A phenylalanine on a surface helix lies at the heart of the site considered here, on a DUF4365 domain-containing protein from Pseudomonas. The binder is a helical miniprotein of 63 residues. Its complexes are computer models, and every effect on binding is a prediction drawn from those models, not a measurement.

Target sequence: MSDVTGARGEFSVGFSMMRDVNGKPLFFVRHLGEKANLLDFMVNLLDGDEQETGEFFMIQVKSTKAAKSTGSIPARFKAAEVSAAHSRKVPVYLVAVDDAPGRNREILFIAIDKNRHAGVSLVPRLHDLNCDVTLESLRDEVRAHHASKLDNFVSKFGVDK

Starting binder: SRERRKRYFRLVMRYVMRNLGFSEDLFDAFFSFYLAAKDKDFDSPEEMLEEFLKHLKAWRRRR

Here is the predicted structure of the unmutated complex.
């Protein structure tokens, strides 16, 4: 039996992100088939006709069934992976899925933006992809990044270190 | 192909979410189907949808 927890985590992210928000989908999630070294998904924005715009970001998904109900949840993203994320010139996020039995699944995330240099071991329970307002804000900042033409990614979902 | 199957799965998922709603029961049924169908080949998204709906019906009977 393969890594069912990891597969369930990745599936839950795709399921959540491709939902309609105010009657329309915001994203199209593409699983990177062969491992692209650190990243699980490329996520494209959709326009009003549900067509991919080419404005994309990438995510790494970590999932656990063992997180406590309070406090941050474990999700490891090494400093070398942070450095690699910076080199991609597109937004990169770390997604941590709290799939513990007996409670509603939370799909938490932080940005790996230019202000983060250290690795990650914990993701705070601040930003959940299941929240429509958060999902719209994510779409808007990705769009703004691509429109800026700047290499440096700065995010409202960055965790200050 | 594997890419074709992934595309069909995403289309079916979106269709089902729009028409049957977003629920934990549907999520669990979909994930179960995803695992059962990962090595199967489908000729169209419509064929995959038909197979999912059979799966969902059986899934709900087992609850």
């Amino acid at each position: 039996m393969s890594d069912v927890t990891g597969a369930r985590g990745e599936f839950s992210v795709g399921f959540s992100m491709m939902r309609d928000v105010n009657g329309k989908p915001l994203f199209f999630v593409r699983h990177l088939g062969e491992k692209a070294n650190l990243l699980d998904f490329m996520v494209n924005l959709l326009d009003g006709d549900e067509q991919e715009t080419g404005e994309f970001f990438m995510i790494q998904v970590k999932s656990t069934k063992a997180a406590k109900s309070t406090g941050s949840i474990p999700a490891r993203f090494k400093a070398a992976e942070v450095s690699a994320a910076h080199s991609r010139k597109v937004p990169v996020y770390l997604v941590a899925v709290d799939d513990a039995p007996g409670r509603n699944r939370e799909i938490l995330f932080i940005a790996i933006d230019k202000n983060r240099h250290a690795g990650v071991s914990l993701v705070p329970r601040l930003h959940d992809l299941n929240c429509d307002v958060t999902l719209e804000s994510l779409r808007d900042e990705v769009r703004a990044h691509h429109a800026s033409k700047l290499d440096n990614f700065v995010s409202k979902f960055g965790v200050d270190k | 192909s594997r890419e074709r199957r992934k595309r069909y799965f995403r289309l079916v998922m979106r269709y089902v979410m729009r028409n049957l709603g977003f629920s934990e029961d549907l999520f669990d049924a979909f994930f179960s189907f995803y695992l059962a169908a990962k090595d199967k080949d489908f000729d169209s998204p419509e064929e995959m949808l038909e197979e999912f709906l059979k799966h969902l019906k059986a899934w709900r009977r087992r609850r």

That phenylalanine, target F11, forms a hydrophobic patch with F15, M18 and F28, bordered by charged residues. The binder covers it with F9, R10, M13, R14 and M17 from helix 1, F22 from the connecting loop, and F27, F30, F31 and Y34 from helix 2. Each design below is made from, and compared with, the template: the best design so far, initially the starting binder.

## Design 1: F9Y

The change F9Y in helix 1 leaves predicted binding about the same. Binder F9 rests against target F11, whereas tyrosine finds no lasting contact. A new salt bridge from binder R2 to target E34 may offset the loss. The template keeps F9.

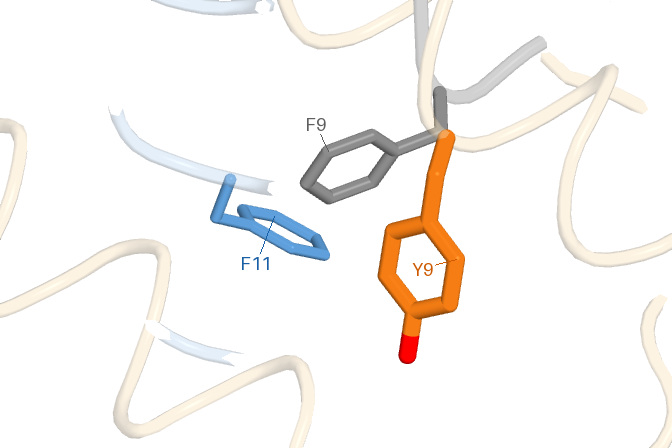
F9Y beside target F11, with the old side chain in gray, the new one in orange and the target in blue. Throughout, dashed lines are the polar contacts of just the one model drawn; the text counts only contacts that most of the models share.

## Design 2: F31N

In helix 2, F31N is predicted to diminish binding sharply. The phenylalanine lies against target A7, R8 and F11, and with asparagine the binder cannot be placed reliably. A small polar amide probably cannot replace the ring's broad nonpolar surface, and F31 stays.

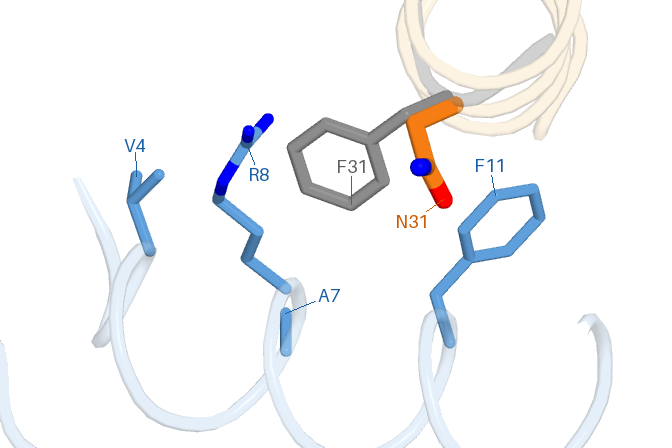
F31N laid onto the template's pose, with target V4, A7, R8 and F11.

## Design 3: R14H

R14H, in helix 1, underperforms in silico and is set aside. Arginine leans on target F28 and forms a salt bridge with target E50. Histidine is shorter and mostly neutral, so it may do neither job well, although its pose is too uncertain to tell.

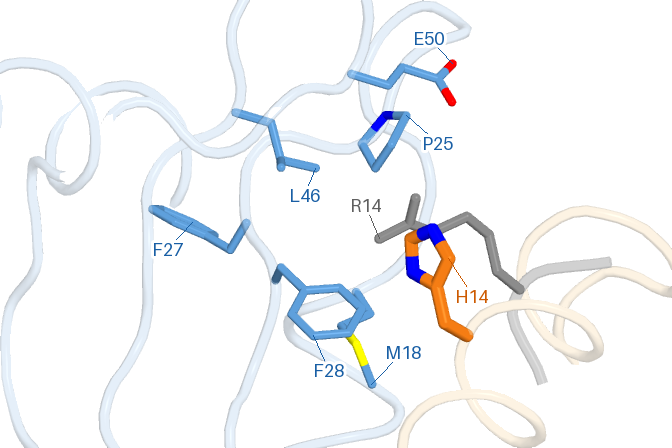
R14H among target residues including M18, F28 and E50.

## Design 4: R18H

The modelled interaction gets weaker with R18H. Near the end of helix 1, binder R18 pairs with the acidic target residues D20 and E50. The variant has no dependable pose, but lost charge pairing is a plausible cause. Arginine is retained.

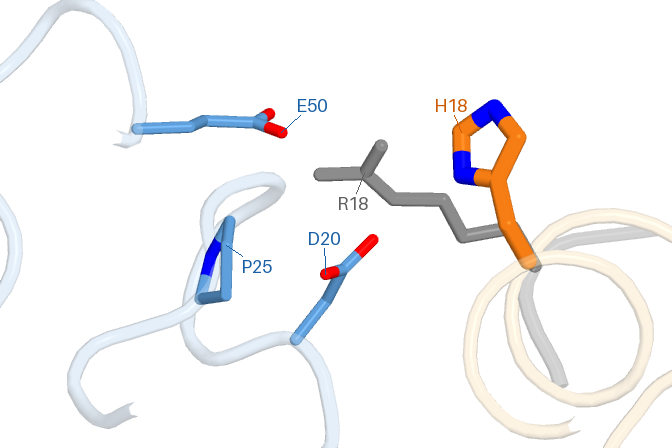
R18H superimposed on the template's pose, near target D20, P25 and E50.

## Design 5: R10Y

R10Y, in helix 1, is predicted to boost binding greatly. Arginine touches target M18 and F28 but holds its positive charge close to target R30. With tyrosine the binder shifts: the ring meets target F11, H31 and F41, and the residue hydrogen-bonds to target E10. Binder K6 also gains a salt bridge to target E10, while binder D28 loses its bridge to target R8.

Relief of repulsion and the new packing may both contribute. This design becomes the template.

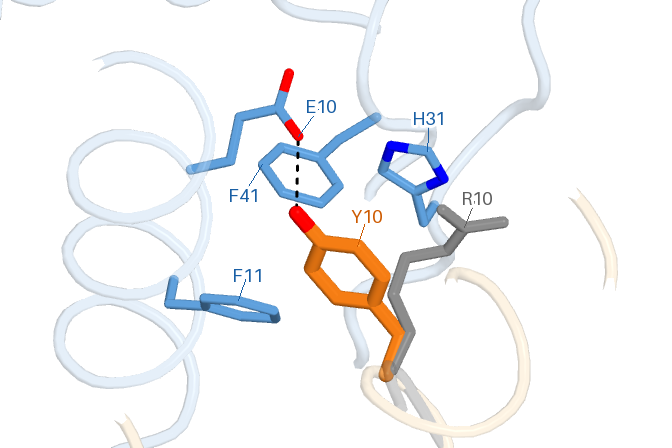
R10Y with target E10, F11, H31 and F41, the old binder laid onto the new pose.

## Design 6: R18Q

R18Q is predicted to destabilize the complex and is not kept. In the current template, binder R18 forms a salt bridge with target E50, whereas glutamine only grazes target F28. Polarity without charge appears insufficient here.

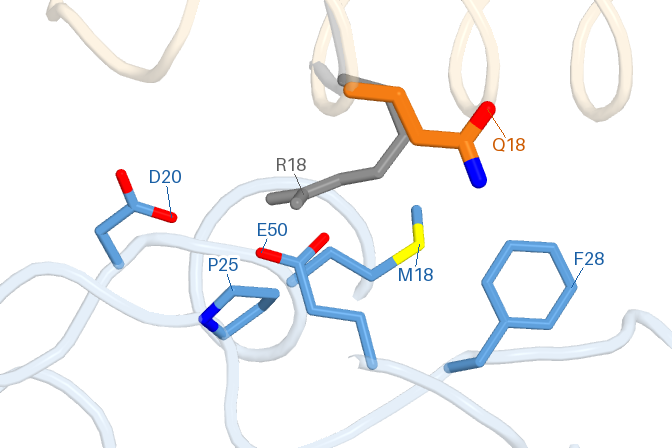
R18Q with target M18, D20, P25, F28 and E50.

## Design 7: F31G

With F31G, the modelled interaction gets much weaker. The template's ring covers target V4, R8 and F11, and the glycine variant has no reliable placement. Glycine removes the side chain and tends to loosen helices, either of which could account for the result. The template stands.

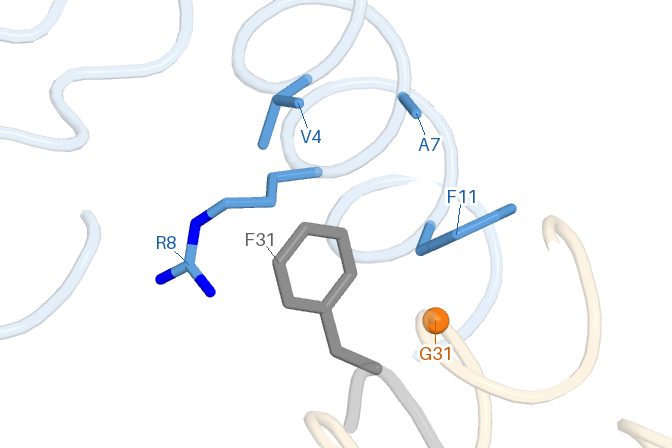
F31G facing target V4, A7, R8 and F11.

## Design 8: Y10K

Y10K underperforms by a wide margin in silico. Lysine gives up tyrosine's contacts with target E10, F11, H31 and F41 and settles against M18, F28 and V29, much as the original arginine does. The bridge from binder K6 to target E10 also disappears. A long positive side chain seems ill suited to this position, so Y10 remains.

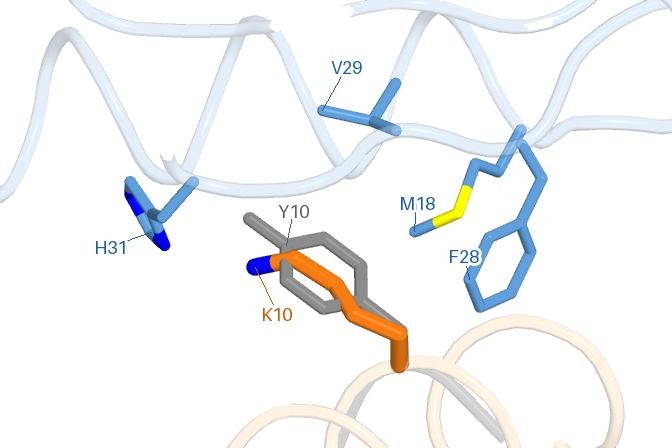
Y10K with target M18, F28, V29 and H31, the old binder laid onto the new pose.

## Design 9: E3P+F9M+Y10E+F30M

Together, E3P+F9M+Y10E+F30M leave the modelled interaction essentially unchanged. In helix 1, P3 and M9 lose their predecessors' contacts with target E34 and F11, respectively. In helix 2, M30 still touches target F11 and F15. The new glutamate trades tyrosine's contacts for target M18 and F28 and a hydrogen bond to the backbone of target H31.

Binder position 10 may therefore manage without a ring, although the accompanying changes obscure its own effect. None is carried forward.

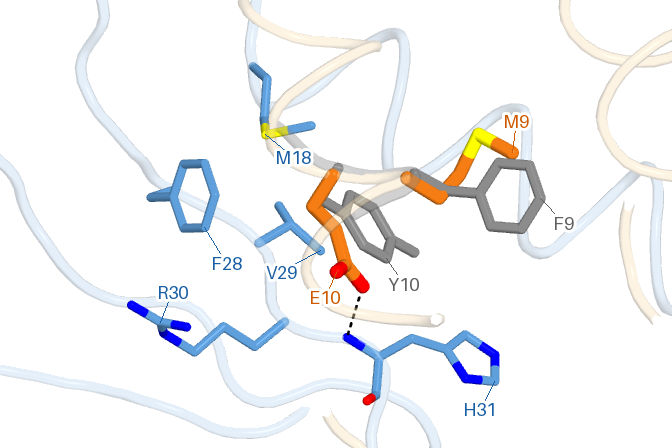
Y10E and F9M with target M18, F28, V29, R30 and H31, the old binder laid onto the new pose.

## Design 10: R18L

R18L is predicted to diminish binding severely and is discarded. Leucine makes nonpolar contact with target F28 but cannot form the salt bridge to target E50. Taken with histidine and glutamine, it suggests that this position needs arginine's charge and reach.

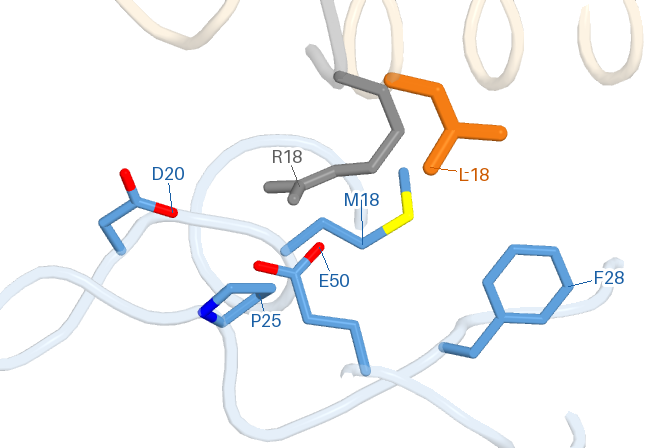
R18L near target M18, D20, P25, F28 and E50.

## Design 11: Y10H+M17E+R18D+F22D

The combination Y10H+M17E+R18D+F22D is predicted to destabilize the complex greatly, and no trustworthy pose emerges. In the template, binder M17 and F22 cover target F15, binder R18 pairs with target E50, and binder Y10 lies by target F11. The new carboxylates would face hydrophobic or acidic surfaces, a likely penalty, but no single change can be blamed. The template is unaltered.

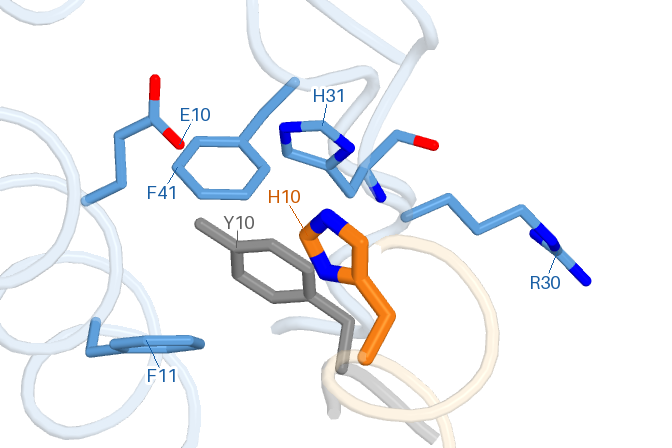
Y10H laid onto the template's pose, with target E10, F11, R30, H31 and F41.

## Design 12: E24D

E24D, early in helix 2, underperforms in silico. Glutamate forms a salt bridge with target R105, which aspartate, one methylene shorter, scarcely reaches. Binder Y10 also loses its hydrogen bond to target E10. Bridges gained from binder R14 to target E50 and from binder D28 to target R8 apparently fail to compensate, and E24 stays.

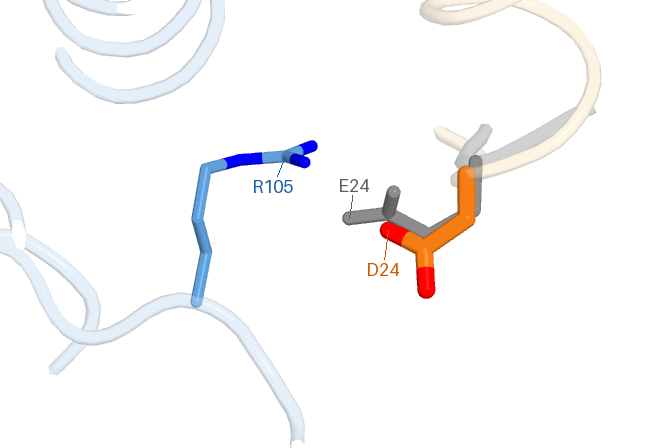
E24D opposite target R105.

## Design 13: F27W

The modelled interaction gets far weaker with F27W in helix 2. Both rings contact target R8, F11, S12, F15 and R105, so their partners alone do not explain the loss. Nearby, binder E24 loses its bridge to target R105 and binder F30 leaves target F15, hinting that the larger indole displaces its neighbours. F27 is kept.

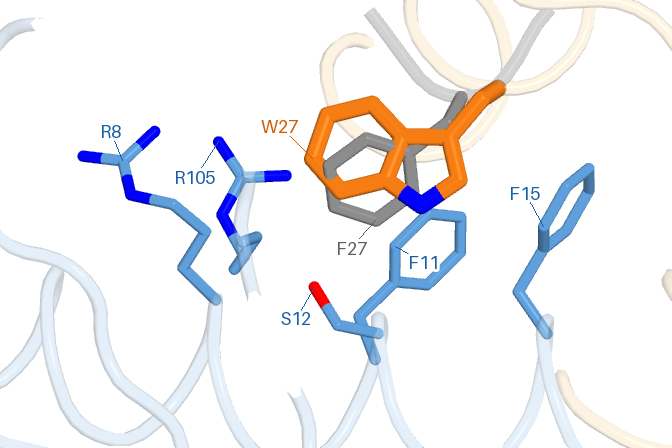
F27W amid target R8, F11, S12, F15 and R105.

## Design 14: F31R

F31R is predicted to diminish binding steeply and is dropped. Phenylalanine's contacts with target V4, R8 and F11 give way to an uncertain pose. Arginine has bulk, but it lacks an aromatic ring and would bring positive charge near target R8. Size alone seems not to be enough.

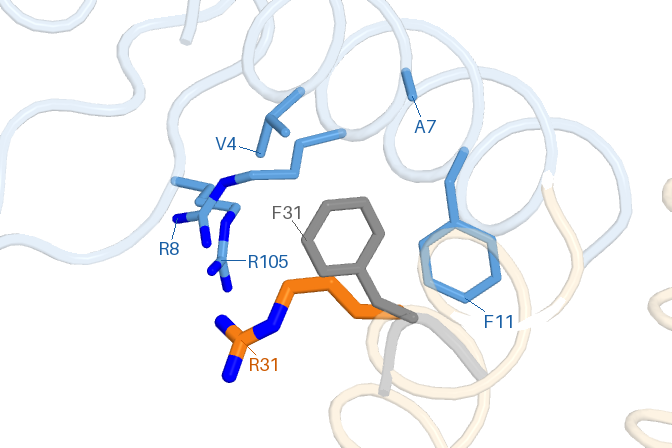
F31R with target V4, A7, R8, F11 and R105.

## Design 15: M17V

M17V, in helix 1, is predicted to stabilize the complex substantially. Valine touches the same target residues as methionine: F15, M18 and R19. The differences lie elsewhere, as binder F22 gains contact with target S16 and R19 and binder E24 bridges to target R8. Binder Y10 loses its hydrogen bond to target E10, and binder F30 parts from target F15.

The compact valine may let the adjacent loop settle closer to the target. The template now carries R10Y+M17V.

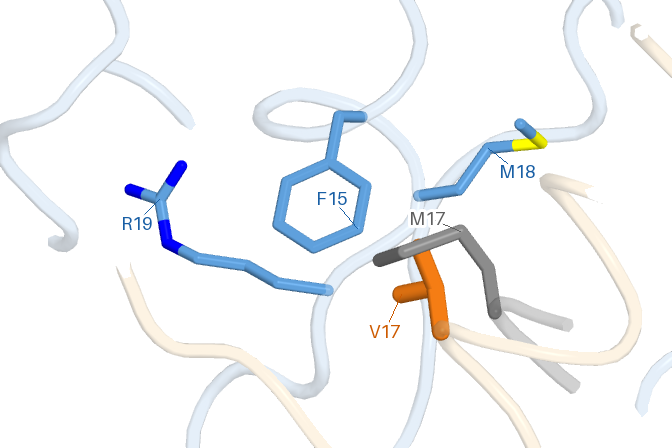
M17V against target F15, M18 and R19.

## Design 16: K6M+M13L+F22Y+F31W

K6M+M13L+F22Y+F31W outperforms the template in silico. In helix 1, M6 exchanges lysine's salt bridge to target E10 for contact with target F11 and remains against target H31. Binder L13 adds target M18 to methionine's partners, F11, G14 and F15. Y22 in the loop and W31 in helix 2 keep the partners of the phenylalanines they replace.

Fuller nonpolar coverage may outweigh the lost salt bridges, which include those from binder E24 and D28 to target R8. The credit belongs to the group, and all four changes enter the template.

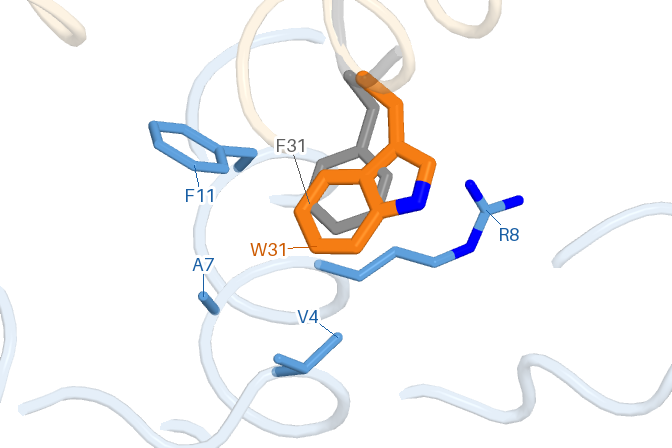
F31W over target V4, A7, R8 and F11.

## Design 17: Y10W+R14G+Y22S+D25E

With Y10W+R14G+Y22S+D25E, predicted binding holds roughly level. Binder W10 keeps target F11, H31 and F41, adds E10 and G14, and hydrogen-bonds to H31 instead of the F11 backbone. Glycine at binder position 14 loses target F28 and only brushes target M18. Binder S22 loses target S16, and neither acid at binder position 25 makes a lasting contact. Gains and losses may cancel, and the template is retained.

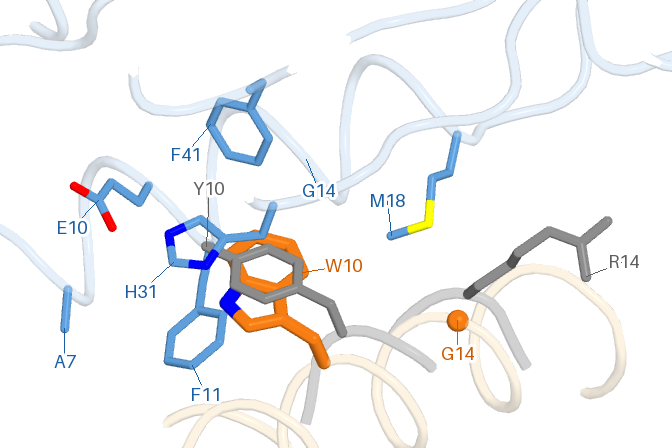
Y10W and R14G with target residues including E10, F11, M18, H31 and F41.

## The resulting binder

Design 16 is the best overall. It carries K6M+R10Y+M13L+M17V+F22Y+F31W, has a confidently modelled interface, and is predicted to bind far better than the starting binder.

Final binder: SRERRMRYFYLVLRYVVRNLGYSEDLFDAFWSFYLAAKDKDFDSPEEMLEEFLKHLKAWRRRR

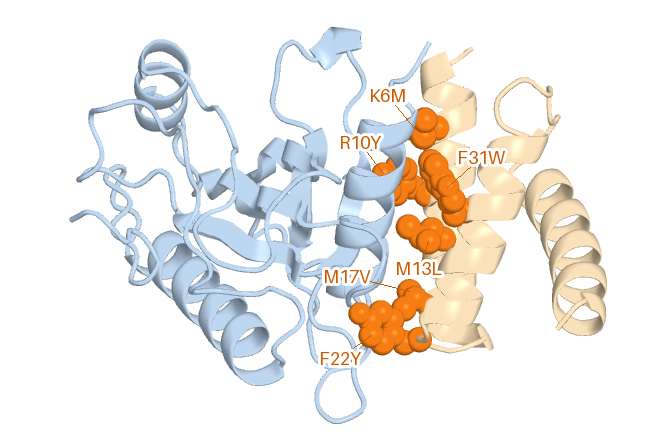
The final complex, with the target in pale blue, the binder in pale orange and the side chains that differ from the start as orange spheres.

The predictions favor a binder that covers target F11, F15 and M18 with closely fitted nonpolar side chains. On helix 1, this means tyrosine at position 10, reaching target H31 and F41, and a compact valine at 17. Tryptophan and glutamate at 10 are tolerated in combinations, while arginine and lysine fare much worse than tyrosine. On helix 2, position 27 prefers phenylalanine to the bulkier tryptophan, and position 31 calls for an aromatic ring. Binder M6, L13, Y22 and W31 are supported as a set.

At the rim, the predictions favor long side chains of complementary charge: binder R18 facing target D20 and E50, and binder E24 facing target R105. Arginine is preferable to histidine at binder position 14, although glycine passes there alongside other changes. The changes to avoid are those that shorten or neutralize the salt bridge partners at 18 and 24, put positive charge at 10, enlarge 27, remove the ring at 31 or, probably, cluster acidic residues around the end of helix 1 and the loop.